How does a small protein cover a long helical surface that is greasy in one stretch and crowded with charges in the next? It must bury nonpolar side chains while leaving arginines and carboxylates with either a partner or access to water. That is the problem posed by this target, a DNA-binding transcriptional regulator of the FrmR family from Pseudomonadota.

Target sequence: MRKDIKASCQKRLSRIEGQVRGLSKMVDEDRYCIDIVTQISAVRAALRRVEEEVLRDHVSHCVEHAITSGNKTDQREKIAELMAVIGRSDR

The binder is a 92-residue minibinder that lays two helices against this surface.

Starting binder: GEFRRYLMRALELFGQAAELFEQVSNMAAALRAEAPGLGREERRRRAEATARREAQAERTSRLAKRVLKQAFEQLQREDREDERRRGGGHHR

The predicted pose of the binder on its target:
Amino acid sequence: MRKDIKASCQKRLSRIEGQVRGLSKMVDEDRYCIDIVTQISAVRAALRRVEEEVLRDHVSHCVEHAITSGNKTDQREKIAELMAVIGRSDR
Amino acid sequence: GEFRRYLMRALELFGQAAELFEQVSNMAAALRAEAPGLGREERRRRAEATARREAQAERTSRLAKRVLKQAFEQLQREDREDERRRGGGHHR
Repeated sequence: MRKDIKASCQKRLSRIEGQVRGLSKMVDEDRYCIDIVTQISAVRAALRRVEEEVLRDHVSHCVEHAITSGNKTDQREKIAELMAVIGRSDR
Repeated sequence: GEFRRYLMRALELFGQAAELFEQVSNMAAALRAEAPGLGREERRRRAEATARREAQAERTSRLAKRVLKQAFEQLQREDREDERRRGGGHHR
């Protein structure tokens, strides 16, 4: 994973931790249900944002490898790893 | 080749999905900040708009994954063709 992508993901995950703690407090306070569900949506979308960036970073590595590598076994291994990830998400 | 074109398209779609998920987070945050001044019907309408944007983000993500699967299938076809032609080895 590229250093700049790693740093971005870590920052977003840290923010998400705070959001989840805030959500827990809202539940404890019996806040209005729409407000709680809205906060859940925000957290879910923030996590999905991170996931999309990680997948994009991995695909970028596959592109670079396809251009520069002459090692077919290594190329196959990297693509197979990626297919395992997207296969679990193919619903 | 076709393999690289599929990969580049997948990269684009993952980026689009990421932006759409960011928009969902922003819409939800705005609704929460504005909610004290909104009636329940307007809060519901805004929540529904947020949900529609999230559905769009998910569709875009699924498309990205399908295009990536096409890239993998294309790579497998090219591998089988290379084996028939050369049995491996150096290229000039």

Every structure and outcome here is a computed view of the interface, and none is a laboratory measurement. Each variant is made from the best design so far, the incumbent, and compared with it. Substitutions are always in the binder, and the target's residues are identified as such.

## Variant 1: R4I and L11A

Consider R4I and L11A, both in helix 1, where R4 rests against target I67 and L11 spans target R56, V59 and S60. Relative to the start, predicted affinity is raised.

I4 now meets target A66, A11 keeps only target V59, and L7 also reaches that valine, although S25 loses its hydrogen bonds to the target backbone. Isoleucine may suit this nonpolar patch better than arginine, but neither substitution is tested alone. Both carry forward in the new incumbent.

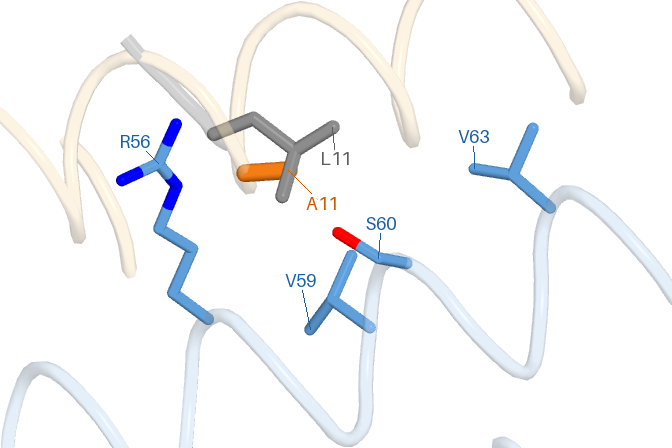
L11A beside target R56, V59, S60 and V63, with the old side chain gray, the new one orange and target residues blue. These views use one predicted model apiece and draw its polar contacts as dashes; the text goes by what most predictions agree on, which may be fewer bonds.

## Variant 2: A11I

A11 touches only target V59. In the presence of A11I, modelled binding appears unaffected.

Isoleucine recovers the contacts that leucine had with target R56 and S60, and the S25 hydrogen bonds return, while A18 loses target E52. Covering more surface here apparently brings no net benefit, and A11 stays.

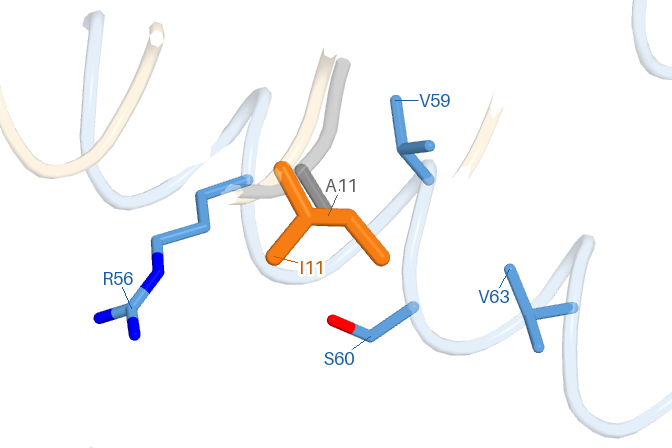
A11I beside target R56, V59, S60 and V63.

## Variant 3: F3N and A18H

In the incumbent, F3 lies against target I79. A18 fits against target R49 and E52, with a backbone hydrogen bond to that arginine. When F3N and A18H are applied, binding is predicted to weaken greatly.

N3 only grazes target Q75. H18 hydrogen-bonds to target R12 and R49, but the salt bridge from E22 to target R12 disappears. Lost aromatic packing, crowding at position 18, or both could be responsible. Neither substitution is kept.

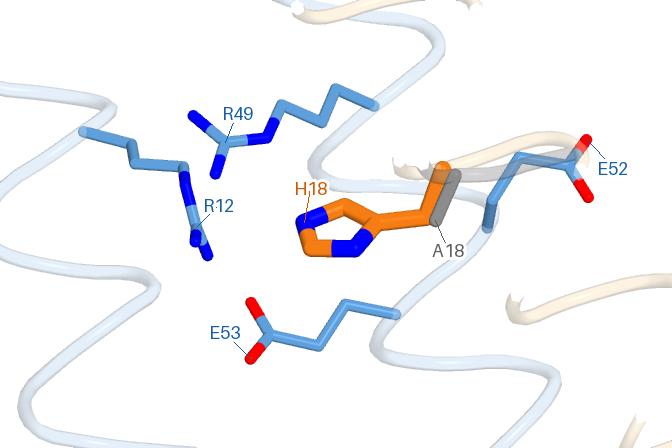
A18H among target R12, R49, E52 and E53.

## Variant 4: A17G

Consider A17G, which removes a helix 1 methyl group resting on target E52. Predicted affinity is neither raised nor lowered.

Glycine hardly reaches the glutamate, suggesting that this small contact contributes little. The incumbent stands.

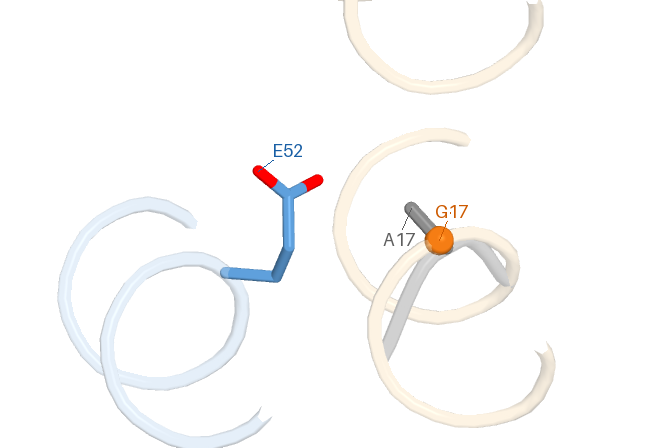
A17G next to target E52.

## Variant 5: D79Y

On helix 2, D79 forms a salt bridge with target R76. With D79Y present, computed binding appears unchanged.

Tyrosine lies along target K72 and R76. Both have long hydrocarbon stems, so packing may compensate for the lost ion pair. D79 stays.

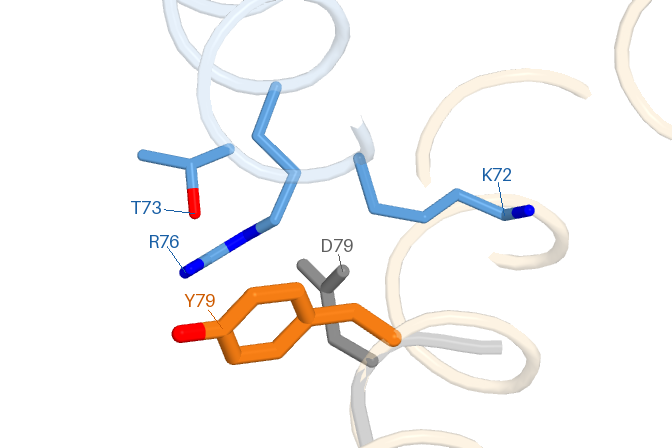
D79Y near target K72, T73 and R76.

## Variant 6: E58W

E58, on helix 2, pairs with target R48. When E58W is applied, the hold on the target is expected to weaken.

Tryptophan leans on the arginine, but the salt bridge is gone, as is the hydrogen bond from S61 to target R48. Here packing seems a poor exchange for a charged partner within a polar network. E58 is retained.

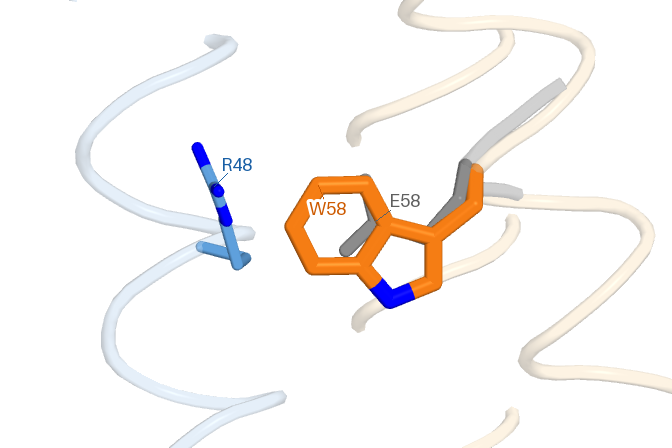
E58W beside target R48.

## Variant 7: D79Q

Consider D79Q, a neutral replacement for the partner of target R76. Predicted affinity stays level with the incumbent's.

Glutamine hydrogen-bonds to target T73 and R76. Together with the tyrosine result, this suggests that charge is dispensable at position 79. The substitution is not adopted.

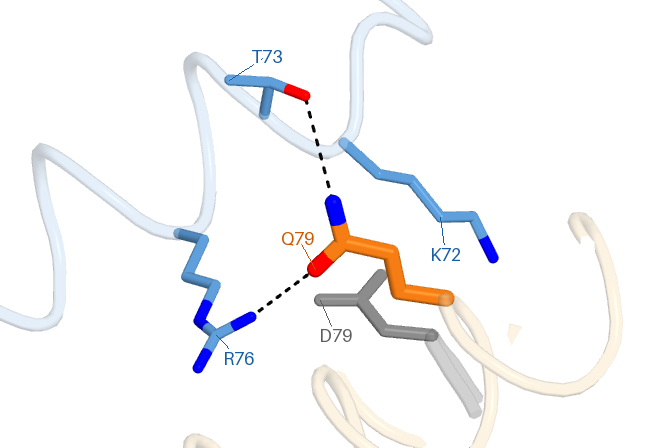
D79Q near target K72, T73 and R76.

## Variant 8: S25Y

In the incumbent's helix 1, S25 only brushes target A42, A45 and A46. In the presence of S25Y, modelled binding appears much the same.

The ring covers target A42 and A46, and tyrosine hydrogen-bonds to target Q19. The small alanines probably leave room for it, though the contacts do not explain why it brings no gain. S25 stays.

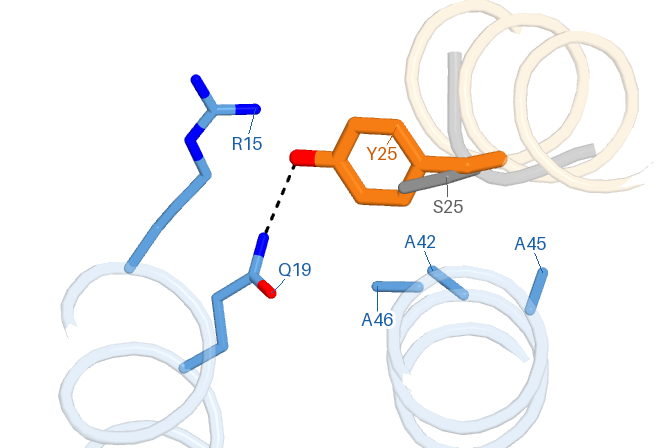
S25Y with target Q19, A42, A45 and A46.

## Variant 9: K69F and R86E

On helix 2, K69 lies against target M83, while R86 has no lasting contact with the target. When K69F and R86E are applied, binding is expected to persist unchanged.

F69 meets the same methionine, but F72 loses it, and E86 remains unengaged. One ring may simply be replacing another. The incumbent stands.

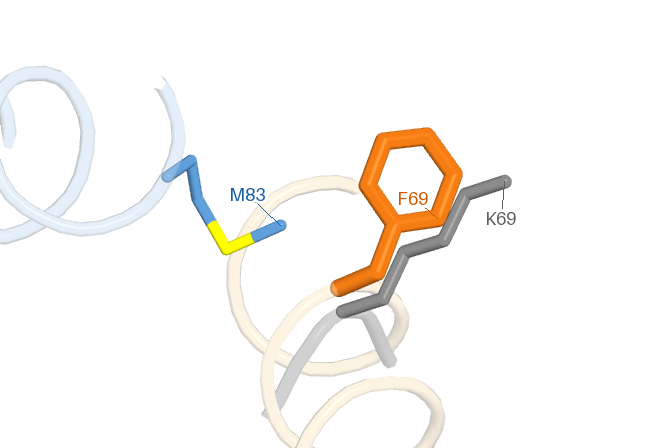
K69F beside target M83.

## Variant 10: F3M and A18W

Consider F3M and A18W, which replace the ring on target I79 and the alanine against target R49 and E52. Predicted affinity is sharply lowered.

M3 only skims target A66, Q75 and I79. W18 spreads over target R49, E52 and E53, and E22 again loses target R12. As in variant 3, removing the ring at position 3 coincides with enlarging position 18, so their effects cannot be separated. F3 and A18 remain.

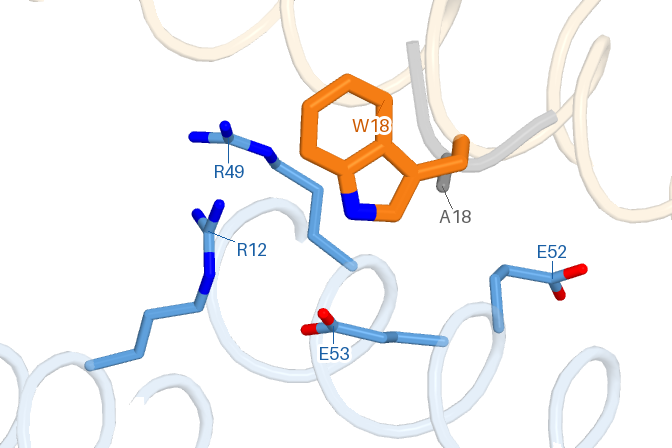
A18W among target R12, R49, E52 and E53.

## Variant 11: D82R

D82, late in helix 2, makes glancing contact with target K72. With the charge reversed by D82R, computed binding appears unaffected.

Arginine engages the lysine just as loosely, and surrounding water probably screens either charge. The incumbent is unchanged.

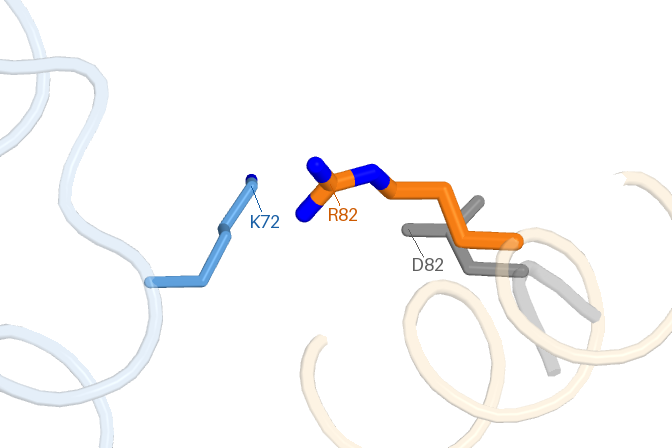
D82R near target K72.

## Variant 12: R32Q and K65Y

R32 on helix 1 touches target Q39. K65 on helix 2 touches target I86 and sits near the like charge of target R48. When R32Q and K65Y are applied, binding is predicted to hold steady.

Q32 keeps target Q39, and Y65 contacts target L55 and I86. Replacing a possible repulsion with packing looks attractive, so the contacts leave this flat result unexplained. Neither substitution carries forward.

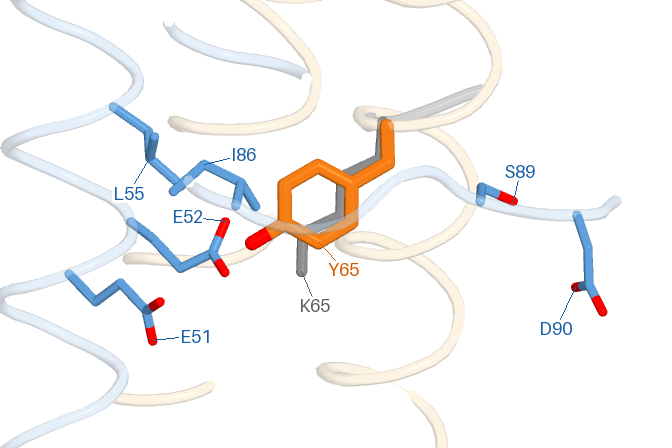
K65Y with target E52, L55, I86 and their neighbours.

## Variant 13: A11G and E19F

A11 rests on target V59, and E19, also in helix 1, scarcely reaches target R49. In the presence of A11G and E19F, modelled binding appears unaltered.

G11 only brushes target R56 and V59, and F19 stays at the fringe of target R49. With glycine, alanine and isoleucine faring alike, position 11 seems tolerant of size. The incumbent stays.

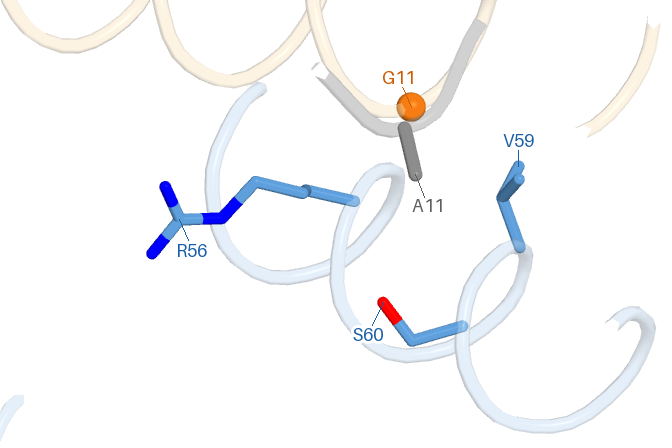
A11G beside target R56, V59 and S60.

## Variant 14: S25M and D79E

S25 hovers over target A42, A45 and A46, while D79 pairs with target R76. When S25M and D79E are applied, predicted binding remains about the same.

M25 lies across target A45, A46 and R49, and E79 keeps the salt bridge while reaching target K72. Both positions again seem accommodating, and neither substitution is kept.

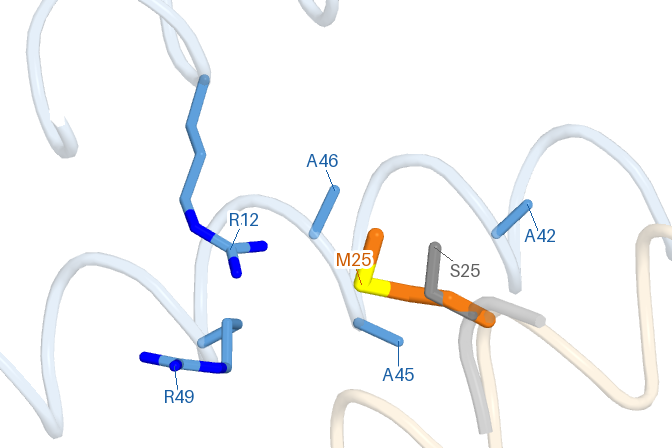
S25M with target A42, A45, A46 and R49.

## Variant 15: L68Y

Consider L68Y, at a helix 2 leucine nestled among target V59, L82 and M83. Predicted affinity neither rises nor falls.

Tyrosine keeps those contacts, adds target I79 and hydrogen-bonds to its backbone. That bond may only repay the cost of taking a hydroxyl out of water. L68 stays.

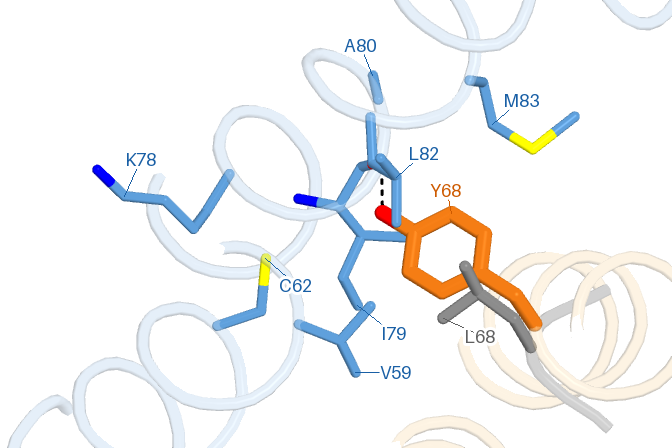
L68Y among target V59, I79, L82 and M83.

## Variant 16: L31S

L31, in helix 1, has no persistent contact with the target. With L31S present, computed binding appears unaffected.

Serine just grazes target T38, consistent with an edge position that contributes little. The incumbent stands.

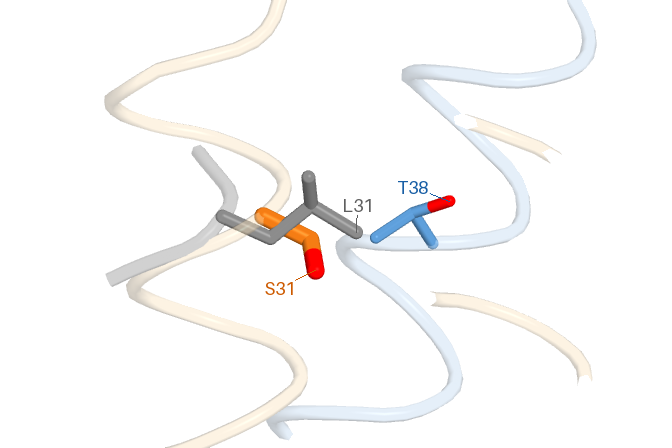
L31S near target T38.

## Variant 17: F21Q

F21, in helix 1, sits among target A45, R48, R49 and E52. When F21Q is applied, binding is predicted to weaken.

Glutamine keeps the other contacts but loses target E52. A18 also loses that glutamate, and S61 loses its hydrogen bond to target R48. The broad ring probably covers the stems of these charged side chains and helps position them for neighbouring contacts. F21 is retained.

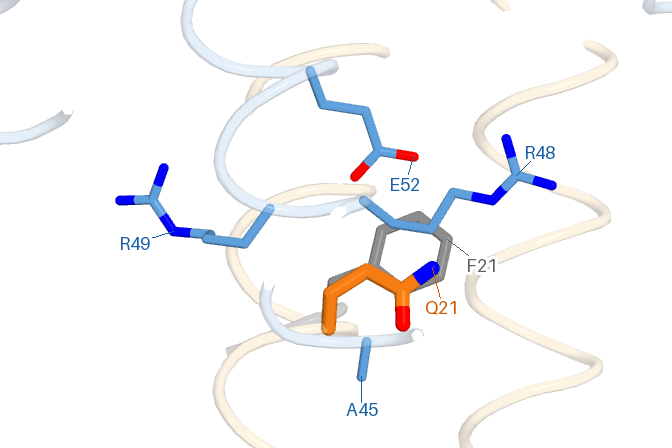
F21Q among target A45, R48, R49 and E52.

## Variant 18: K69F and D82E

K69 touches target M83, and D82 lightly meets target K72. When K69F and D82E are applied, binding is expected to stay as it is.

F69 keeps the methionine contact, while E82 finds no stable partner. Lysine's hydrocarbon stem apparently serves as well as a ring, and the incumbent remains.

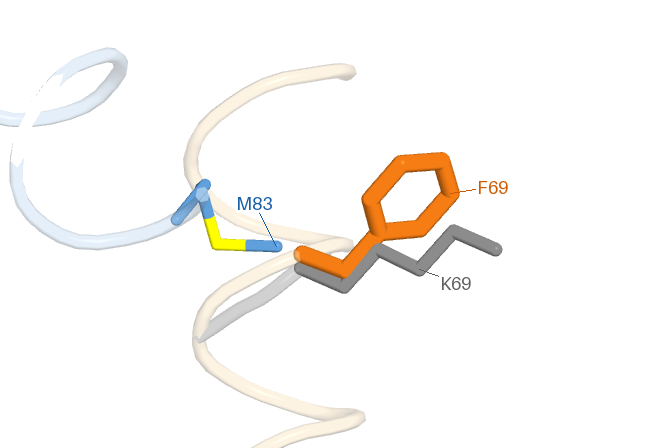
K69F next to target M83.

## Variant 19: R32A

Consider R32A, which shortens the arginine lying against target Q39. Relative to the incumbent, predicted affinity is raised.

A32 contacts both target T38 and Q39. S25 now settles on target A45 and A46 and hydrogen-bonds to the backbone of target A42. A small side chain may let this end of helix 1 seat more closely. Charge removal alone seems a less likely reason, since R32Q brings no gain, although it is tested only alongside K65Y. R32A carries forward.

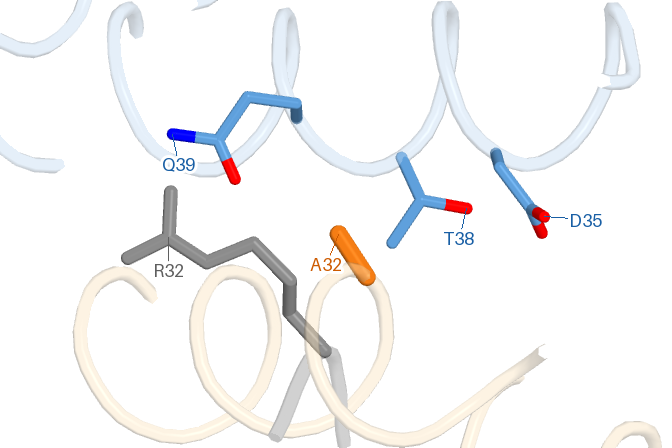
R32A near target D35, T38 and Q39.

## The resulting design

The best design overall carries R4I, L11A and R32A. Its predicted binding is far better than that of the start, and its interface is modelled with confidence.

Final binder: GEFIRYLMRAAELFGQAAELFEQVSNMAAALAAEAPGLGREERRRRAEATARREAQAERTSRLAKRVLKQAFEQLQREDREDERRRGGGHHR

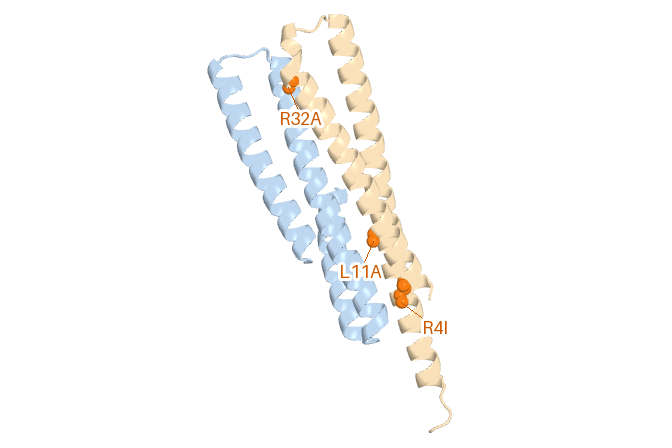
The whole final complex, with the target pale blue, the binder pale orange and the side chains changed by R4I, L11A and R32A as orange spheres.

## What this target wants

At the charged centre of the site, the predictions favor an aromatic ring at binder position 21 and a carboxylate at 58 facing target R48, each supported by a single substitution. Around them, E22 pairs with target R12 and R49, and S61 hydrogen-bonds to target R48 and E52. Keeping F3 aromatic and A18 small is also favored, since changing them together gives the largest predicted losses.

Over the nonpolar stretch, the favored design presents hydrophobic side chains, including I4, L7, F14, L68 and F72, though several are never varied. Near target T38 and Q39, it presents a small alanine at binder position 32.

Binder positions 11, 17, 25, 69, 79 and 82 accept varied chemistry with little predicted change. The moves to avoid are replacing F21 with a flexible polar residue, trading the charge of E58 for bulk, and enlarging A18 while removing the ring of F3.